Substitutions in an antibody Fv against C-type lectin domain family 2 member A

The target was C-type lectin domain family 2 member A from a laurasiatherian mammal, possibly just one domain of the protein. The site was a patch of strands and surrounding loops with a mix of hydrophobic, polar and charged side chains.

Target sequence: MECPEKWIGARDKCFYFSDDTRNWTASRRFCSSQRSELAQIDTPEDMKFLKMCTGTSMHWIGLSRALGESWRWTDGATFNAWFEISGNGLFAFLNTDGVSSSRGLVDIKWICSKPRF

Starting Fv: VH: DVQLQESGPSLVKPSQTLSLTCSVTGDSDTYGFWSWIRKFPGNRLEYMGFVVPDGRTDYNPSLKSRISITRDTSKNQYYLDLNSVTTEDTATYYCANGDLDYWGQGTLVTVSA VL: DIVLTQSPATLSVTPGNSVSLSCRASQSVRNQLHWYQQKSHESPRLLIKYASKLESGIPSRFSGSGSGTDFTLSINSVETEDFGMYFCQQSIRNPETFGGGTKLEIK

Here is the predicted structure of the unmutated complex.
């Protein structure tokens, strides 16, 4: 119904945009503590909204992989590759020009998401 | 903070295997991602490859037939083996974490008869 | 392989002046471009990651800009400890590659 305080509603999801910075694993742990996932981006509308909200800052999202394997969402679903993830990394982040990857060690902001309804 | 230090022979003969160890101390937030980089005379840097926590590797294709990067998690040590070396493999060898924000001090390896 | 061409090869500057160092990629690396400093007898030191993100502990006189194929490292008011080699590096495609470097030296 309504998103929790400090969370922003968009379509069928609530999103949390961090003020702090952490590596990917620590960011995922924060989202789990909030009964959420690192951001799930299911539609072009989700992508447009998140780009608008993040400006020029890099933010972790809920995609990861083992080396040489397909990308997966943090809930276990296989990523169907509807957008490009650039780079050789294992953990995905949103940037101004799209989604890129890192080995997950850099401290950047993160986005959590959970269902609105 | 994490600290990395390379060790191994400073002189290797052609056709032998160059073997180096990277020892890691301190609390690491790298999650077991370790890279090897080398710097040739003349300031040319070459990324050699890395190993990830489950032991999988990704190598520079130019080295793929000769390189092996392995780890011993119980000793917090990471290894580079480069087979069939020539004088063109003379370089300073560095270990680093996967995002290259922590580097060892480097070790010069000379390949000479 | 993605070739990174750094220019100029050598840049002479009087301390206090500002400089810009160029890195051009042979194909787009998006924002996957990183800058390192290496002083004599030292290991490379990461300065800027992902084109413009200043690494923790690096002085704010350093900044990075660019995307795609054209990137710039700027040093505002060069200090004597800034002299040395500067390298760019791309991480978008295996093999990851470094530029040939720019030597920053005292005028």
């Amino acid at each position: 119904m309504e998103c929790p305080e400090k969370w922003i509603g968009a379509r069928d999801k609530c999103f949390y945009f961090s003020d702090d910075t952490r590596n990917w694993t620590a960011s995922r742990r924060f989202c789990s503590s909030q009964r959420s996932e690192l951001a799930q981006i299911d539609t072009p509308e989700d992508m447009k909204f998140l780009k608008m909200c993040t400006g020029t800052s890099m933010h972790w999202i809920g995609l990861s992989r083992a080396l040489g394997e397909s990308w997966r969402w943090t809930d276990g679903a296989t990523f169907n590759a509807w957008f490009e993830i650039s780079g050789n990394g294992l953990f995905a982040f949103l940037n101004t020009d799209g989604v890129s990857s890192s080995r997950g060690l850099v401290d950047i902001k993160w986005i959590c998401s959970k269902p609105r309804f | 903070d994490v600290q990395l230090q390379e060790s191994g022979p400073s002189l290797v003969k052609p056709s032998q295997t160059l073997s180096l160890t990277c020892s890691v101390t301190g609390d690491s937030d790298t999650y077991g991602f370790w890279s090897w980089i080398r710097k040739f005379p003349g300031n040319r840097l070459e990324y050699m490859g890395f190993v990830v926590p489950d032991g999988r590797t990704d190598y520079n294709p130019s080295l793929k037939s000769r390189i092996s990067i392995t780890r011993d998690t119980s000793k917090n040590q990471y290894y580079l083996d480069l087979n069939s070396v020539t004088t063109e493999d003379t370089a300073t060898y560095y270990c680093a974490n996967g995002d290259l924000d922590y580097w060892g001090q480097g070790t010069l390896v000379t390949v000479s008869a | 392989d993605i070739v990174l061409t750094q220019s100029p090869a050598t840049l002479s500057v009087t301390p206090g002046n500002s400089v810009s160092l160029s890195c051009r990629a042979s194909q787009s690396v998006r924002n996957q471009l990183h800058w390192y400093q290496q002083k004599s007898h030292e290991s490379p030191r990461l300065l800027i990651k992902y084109a413009s993100k200043l690494e923790s502990g690096i002085p704010s006189r350093f900044s990075g800009s660019g995307s795609g194929t054209d990137f710039t490292l700027s040093i505002n008011s060069v200090e004597t400890e800034d002299f040395g080699m500067y390298f760019c590096q791309q991480s978008i495609r295996n093999p990851e590659t470094f530029g040939g470097g720019t030597k920053l030296e005292i005028k």

All structures and binding effects here were computed, and none was measured. HC and LC mark the binder's heavy and light chains, and numbering runs sequentially along each chain, without an antibody scheme. Each step was made on the best design so far, called the reference, and compared with it.

Step 1 was LC R93Q, and its predicted consequence for complex formation was essentially nil. In this CDR-L3 position, arginine and glutamine both only grazed target N88, so the charge probably contributed little. Arginine stayed.

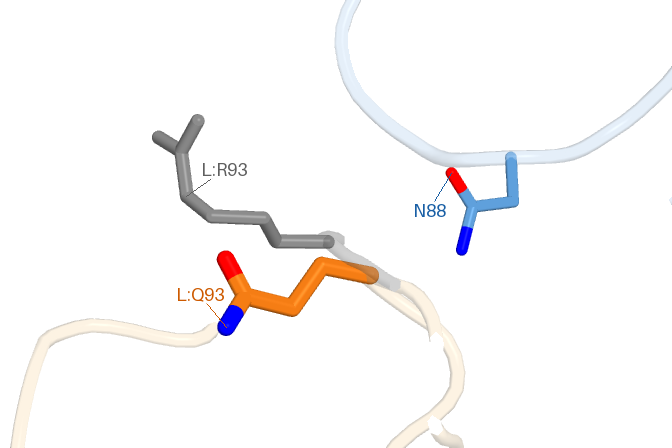
LC R93Q near target N88, with the old side chain in gray, the new one in orange and the target in blue. Each close-up shows one of several predicted models, with close polar atoms joined by dashes; the description keeps to bonds found in a majority of the models.

Following LC K49Y in step 2, predicted binding was sharply reduced. The framework lysine had rested against target V106. With tyrosine, the model found no reliable binding arrangement, leaving no new contacts to interpret. A rigid ring may not fit where a flexible chain did, and lysine was kept.

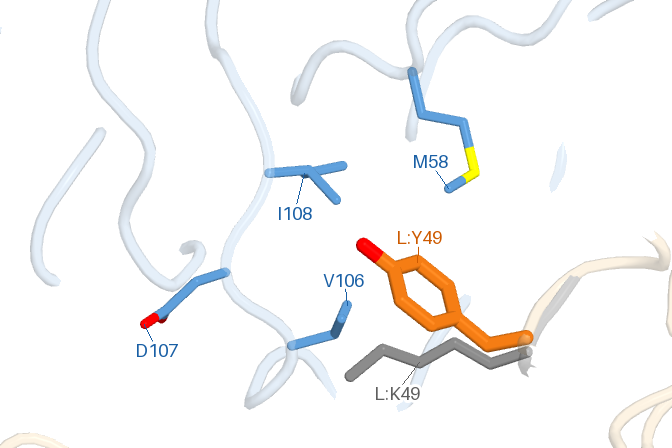
LC K49Y with target M58, V106, D107 and I108.

When the binder carried LC Q32N in step 3, its predicted affinity rose. The CDR-L1 glutamine had hydrogen-bonded to the backbone of target S101, whereas asparagine bonded to target S86. LC Y50 switched its bond from target S102 to the S101 backbone, and LC N31 engaged target D97. The shorter amide apparently let its neighbors settle differently. This became the reference.

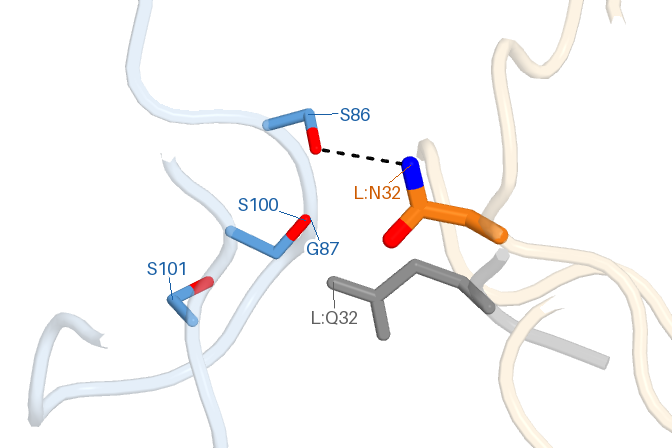
LC Q32N with target S86, G87, S100 and S101.

Step 4 paired HC D101Q with LC I92N: a better predicted binder. In CDR-H3, the aspartate had lacked a consistent contact, and glutamine brushed target L105 and V106. In CDR-L3, isoleucine had only skimmed the polar target loop from S86 to N88, while asparagine hydrogen-bonded to its backbone at G87. LC N94 gained a bond to target N88 and HC D99 one to the target L105 backbone, though LC N31 sat less snugly on target D97. This step could not divide the credit, and both substitutions were carried forward.

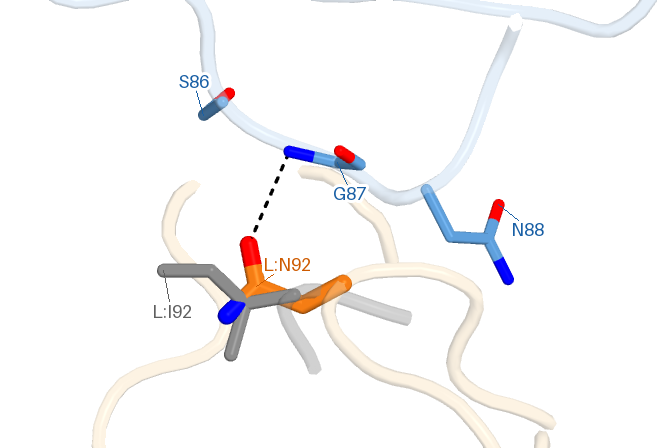
LC I92N with target S86, G87 and N88.

Under LC K53H in step 5, modelled binding was better. Both lysine and histidine lay against target M58 from CDR-L2, and the visible gain was a hydrogen bond from LC N31 to target S100. The flat ring may have suited the methionine while helping to position CDR-L1. Histidine joined the reference.

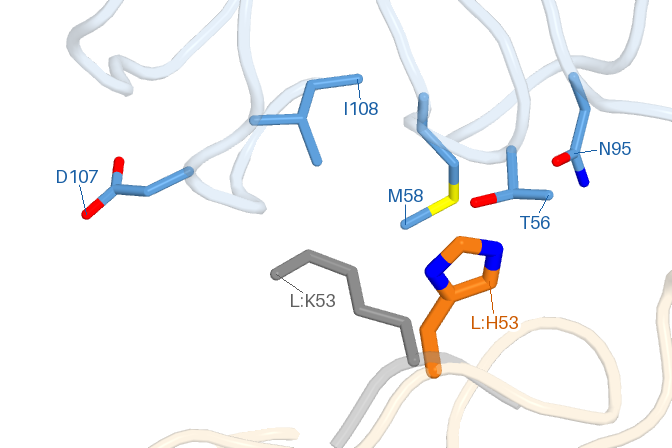
LC K53H with target T56, M58, N95, D107 and I108.

In step 6, the reversion LC N92I lowered predicted binding. Both residues only skimmed target S86 to N88 in this comparison, so the asparagine's backbone bond was not present in every model. With isoleucine, however, LC N94 lost target N88 and LC N31 lost its bond to target D97, despite new contacts at LC R30 and Y50. This isolated a benefit of asparagine, probably support for the surrounding polar network, and it stayed.

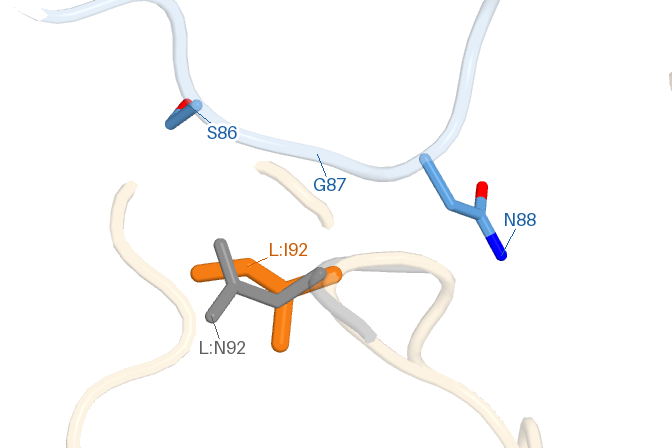
LC N92I with target S86, G87 and N88.

Step 7 was LC H53V, and the computed consequence for binding was a loss. Valine still met target M58, but the bond from LC N31 to target S100 disappeared. Since lysine, histidine and valine all reached the methionine, that contact alone did not explain the preference, and ring shape or polarity may have mattered. Histidine was retained.

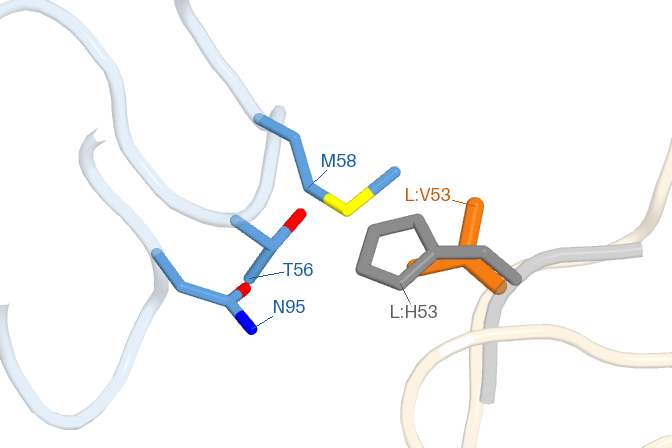
LC H53V with target T56, M58 and N95.

Following HC G98H and LC N92S in step 8, predicted binding was greatly reduced. The CDR-H3 glycine had bonded to target R103 through its backbone, whereas histidine merely leaned on it. Neighboring HC D99 lost its close fit against R103 and its bonds to the target backbone at G104 and L105, although HC Y31 picked up target N23. The LC serine only grazed target G87 and N88. Crowding in CDR-H3 was a plausible cause, but the serine could have contributed. Neither was kept.

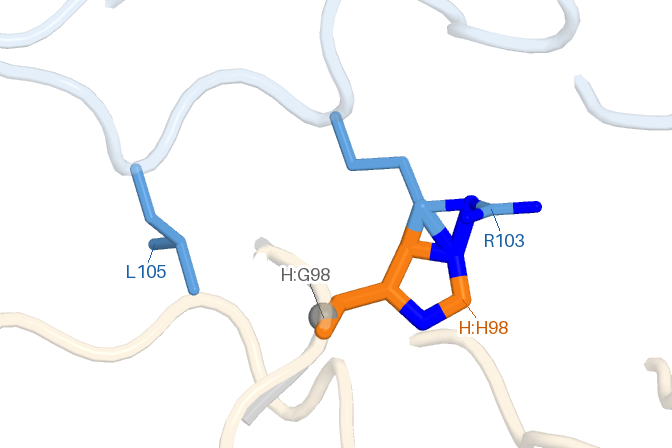
HC G98H with target R103 and L105.

When the binder carried HC Y31F in step 9, its predicted affinity held roughly steady. The CDR-H1 tyrosine had lightly touched target F91 and R103, and phenylalanine settled against target T25 and L105. Closer nonpolar contact brought no clear benefit, so tyrosine remained.

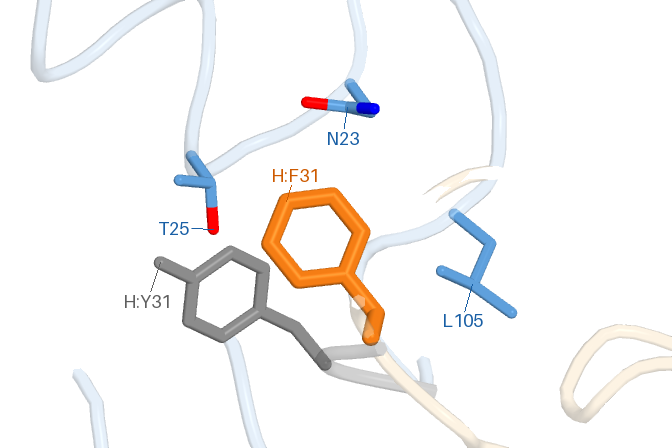
HC Y31F with target N23, T25 and L105.

Step 10 was HC D29L: a much worse predicted binder. Neither residue made a consistent target contact, so the interface offered no explanation. Aspartate often stabilizes turns and may have helped shape CDR-H1 in a way leucine could not. The reference stood.

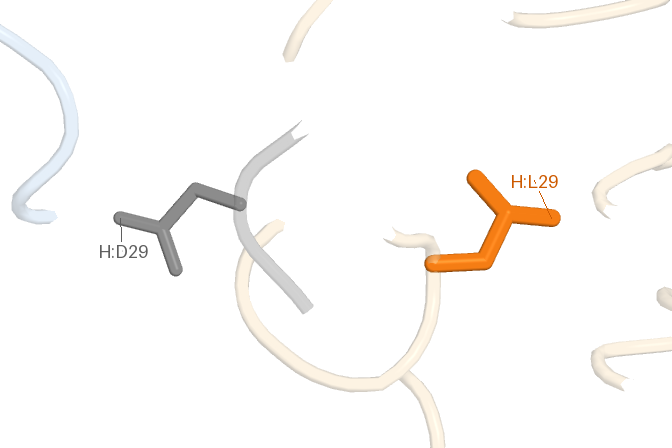
HC D29L, with the old binder laid onto the new pose and no target residue close enough to draw.

Under HC R56K and LC N31Y in step 11, modelled binding was worse. In CDR-H2, lysine preserved arginine's salt bridge to target E69 and its contact with target L67, but lost the hydrogen bond to the L67 backbone. In CDR-L1, tyrosine lay against target T96 and D97, giving up asparagine's bonds to D97 and S100. Either loss of hydrogen bonding could have been responsible, and both substitutions were dropped.

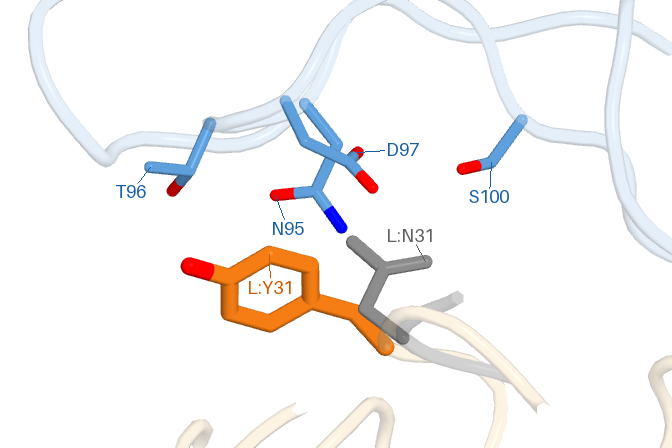
LC N31Y with target N95, T96, D97 and S100.

In step 12, HC G98E with LC E96L lowered predicted binding severely. The new HC glutamate kept the backbone bond to target R103 and also pressed against it. In CDR-L3, leucine gave up a salt bridge to R103 and a hydrogen bond to target N88, scarcely reaching either. Removing the arginine's charge partner was a likely cost, though added bulk at HC 98 could also have hurt. The reference was unchanged.

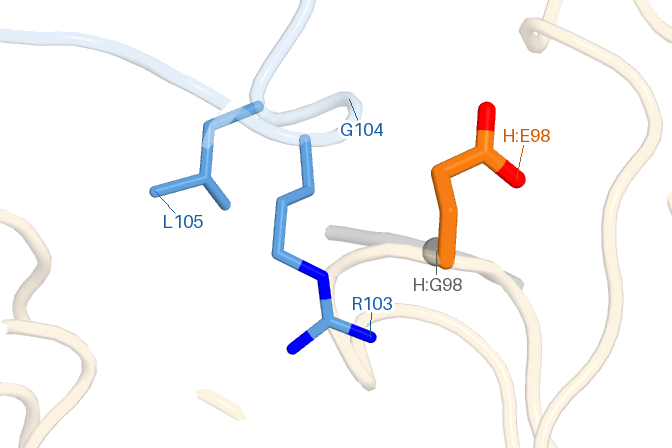
HC G98E with target R103, G104 and L105.

Step 13 combined HC F33P and LC E96D, and the predicted consequence for binding was a gain. The CDR-H1 phenylalanine had contacted target L90 and R103, while proline sat against R103 and L105. The shorter LC acid kept both the salt bridge to R103 and the bond to target N88. Elsewhere, HC D58 met target L67 and LC H53 bonded to the target T56 backbone, while LC N31 lost its bond to target S100. Smaller residues around the arginine may have improved the fit, but neither was tested alone. Both entered the reference.

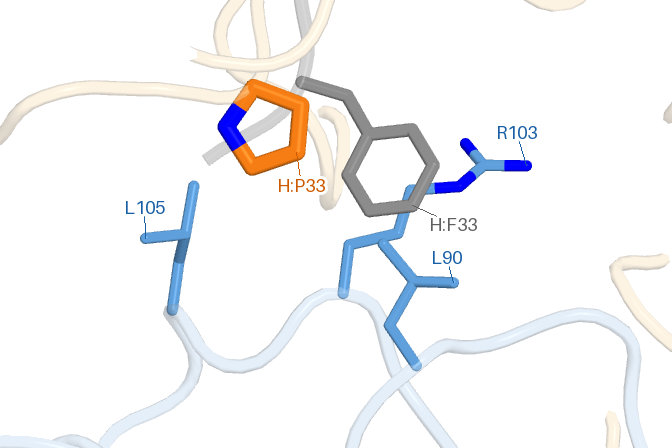
HC F33P with target L90, R103 and L105.

Following LC R30L in step 14, predicted binding was about unaltered. The CDR-L1 arginine had formed a salt bridge with target E84 and rested on target S86, whereas leucine only brushed S86. That ion pair was apparently dispensable, perhaps because water competed for it. With no gain, arginine stayed.

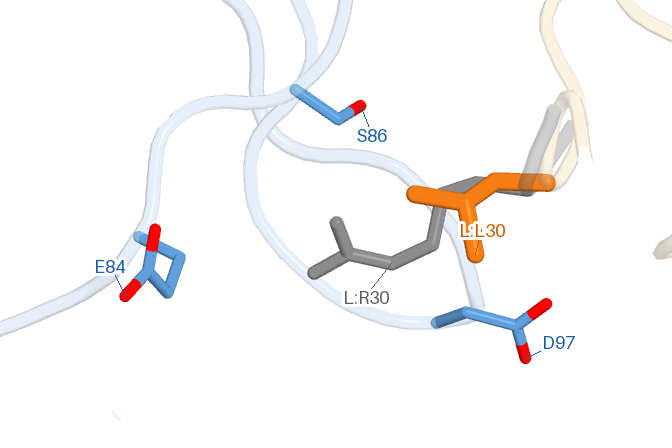
LC R30L with target E84, S86 and D97.

When the binder carried LC S91K in step 15, its predicted affinity fell steeply. The CDR-L3 serine had made a backbone-to-backbone hydrogen bond with target N88. Lysine lost it and only grazed target G87. The Fv also shifted, separating HC P33 from target L105 and breaking the bond from LC H53 to target T56. There was probably no room for a long, charged side chain, and serine was kept.

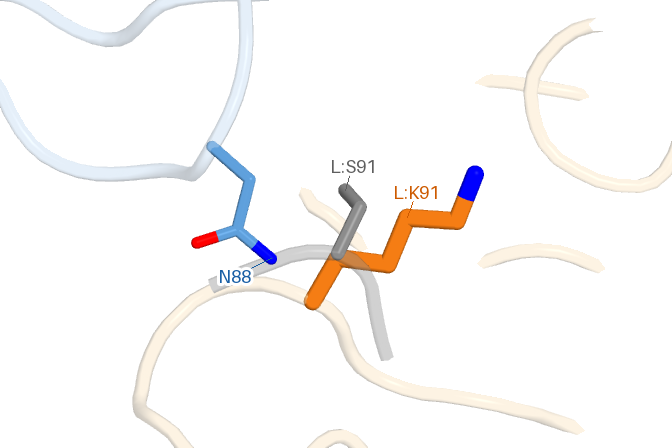
LC S91K with target N88.

The best design overall came from step 13 and carried HC F33P and D101Q with LC Q32N, K53H, I92N and E96D. It was predicted to bind far better than the start, with a confidently modelled interface.

Final Fv: VH: DVQLQESGPSLVKPSQTLSLTCSVTGDSDTYGPWSWIRKFPGNRLEYMGFVVPDGRTDYNPSLKSRISITRDTSKNQYYLDLNSVTTEDTATYYCANGDLQYWGQGTLVTVSA VL: DIVLTQSPATLSVTPGNSVSLSCRASQSVRNNLHWYQQKSHESPRLLIKYASHLESGIPSRFSGSGSGTDFTLSINSVETEDFGMYFCQQSNRNPDTFGGGTKLEIK

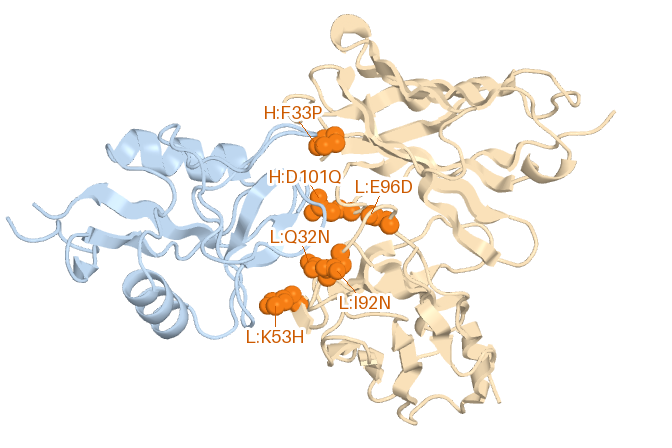
The whole final complex, with the target in pale blue, the binder in pale orange and the side chains that differ from the start as orange spheres.

The predictions favored a binder built around target R103, with an acid at LC 96, hydrogen bonds from HC Y47 and the HC G98 backbone, and HC P33 and F50 alongside. HC D99 held the target backbone from R103 to V106, while HC F50, V52 and R56 covered target L67, with R56 also pairing with target E69. Several of these positions were never varied, so their roles rested on the modelled contacts alone.

On the light chain, the predictions favored short polar residues: asparagines at LC 32 and 92 and serine at LC 91 facing target S86 to N88, supported by LC N94 on that loop and LC N31 on target D97. Around target M58, they favored histidine at LC 53 and lysine at LC 49. What they argued against was lysine at LC 91, tyrosine at LC 49, and the branched hydrophobic residues tried at LC 53, LC 92 and even HC 29, which had no steady target contact. Enlarging HC G98 or removing the LC 96 charge also looked risky, although both were tested only alongside another substitution.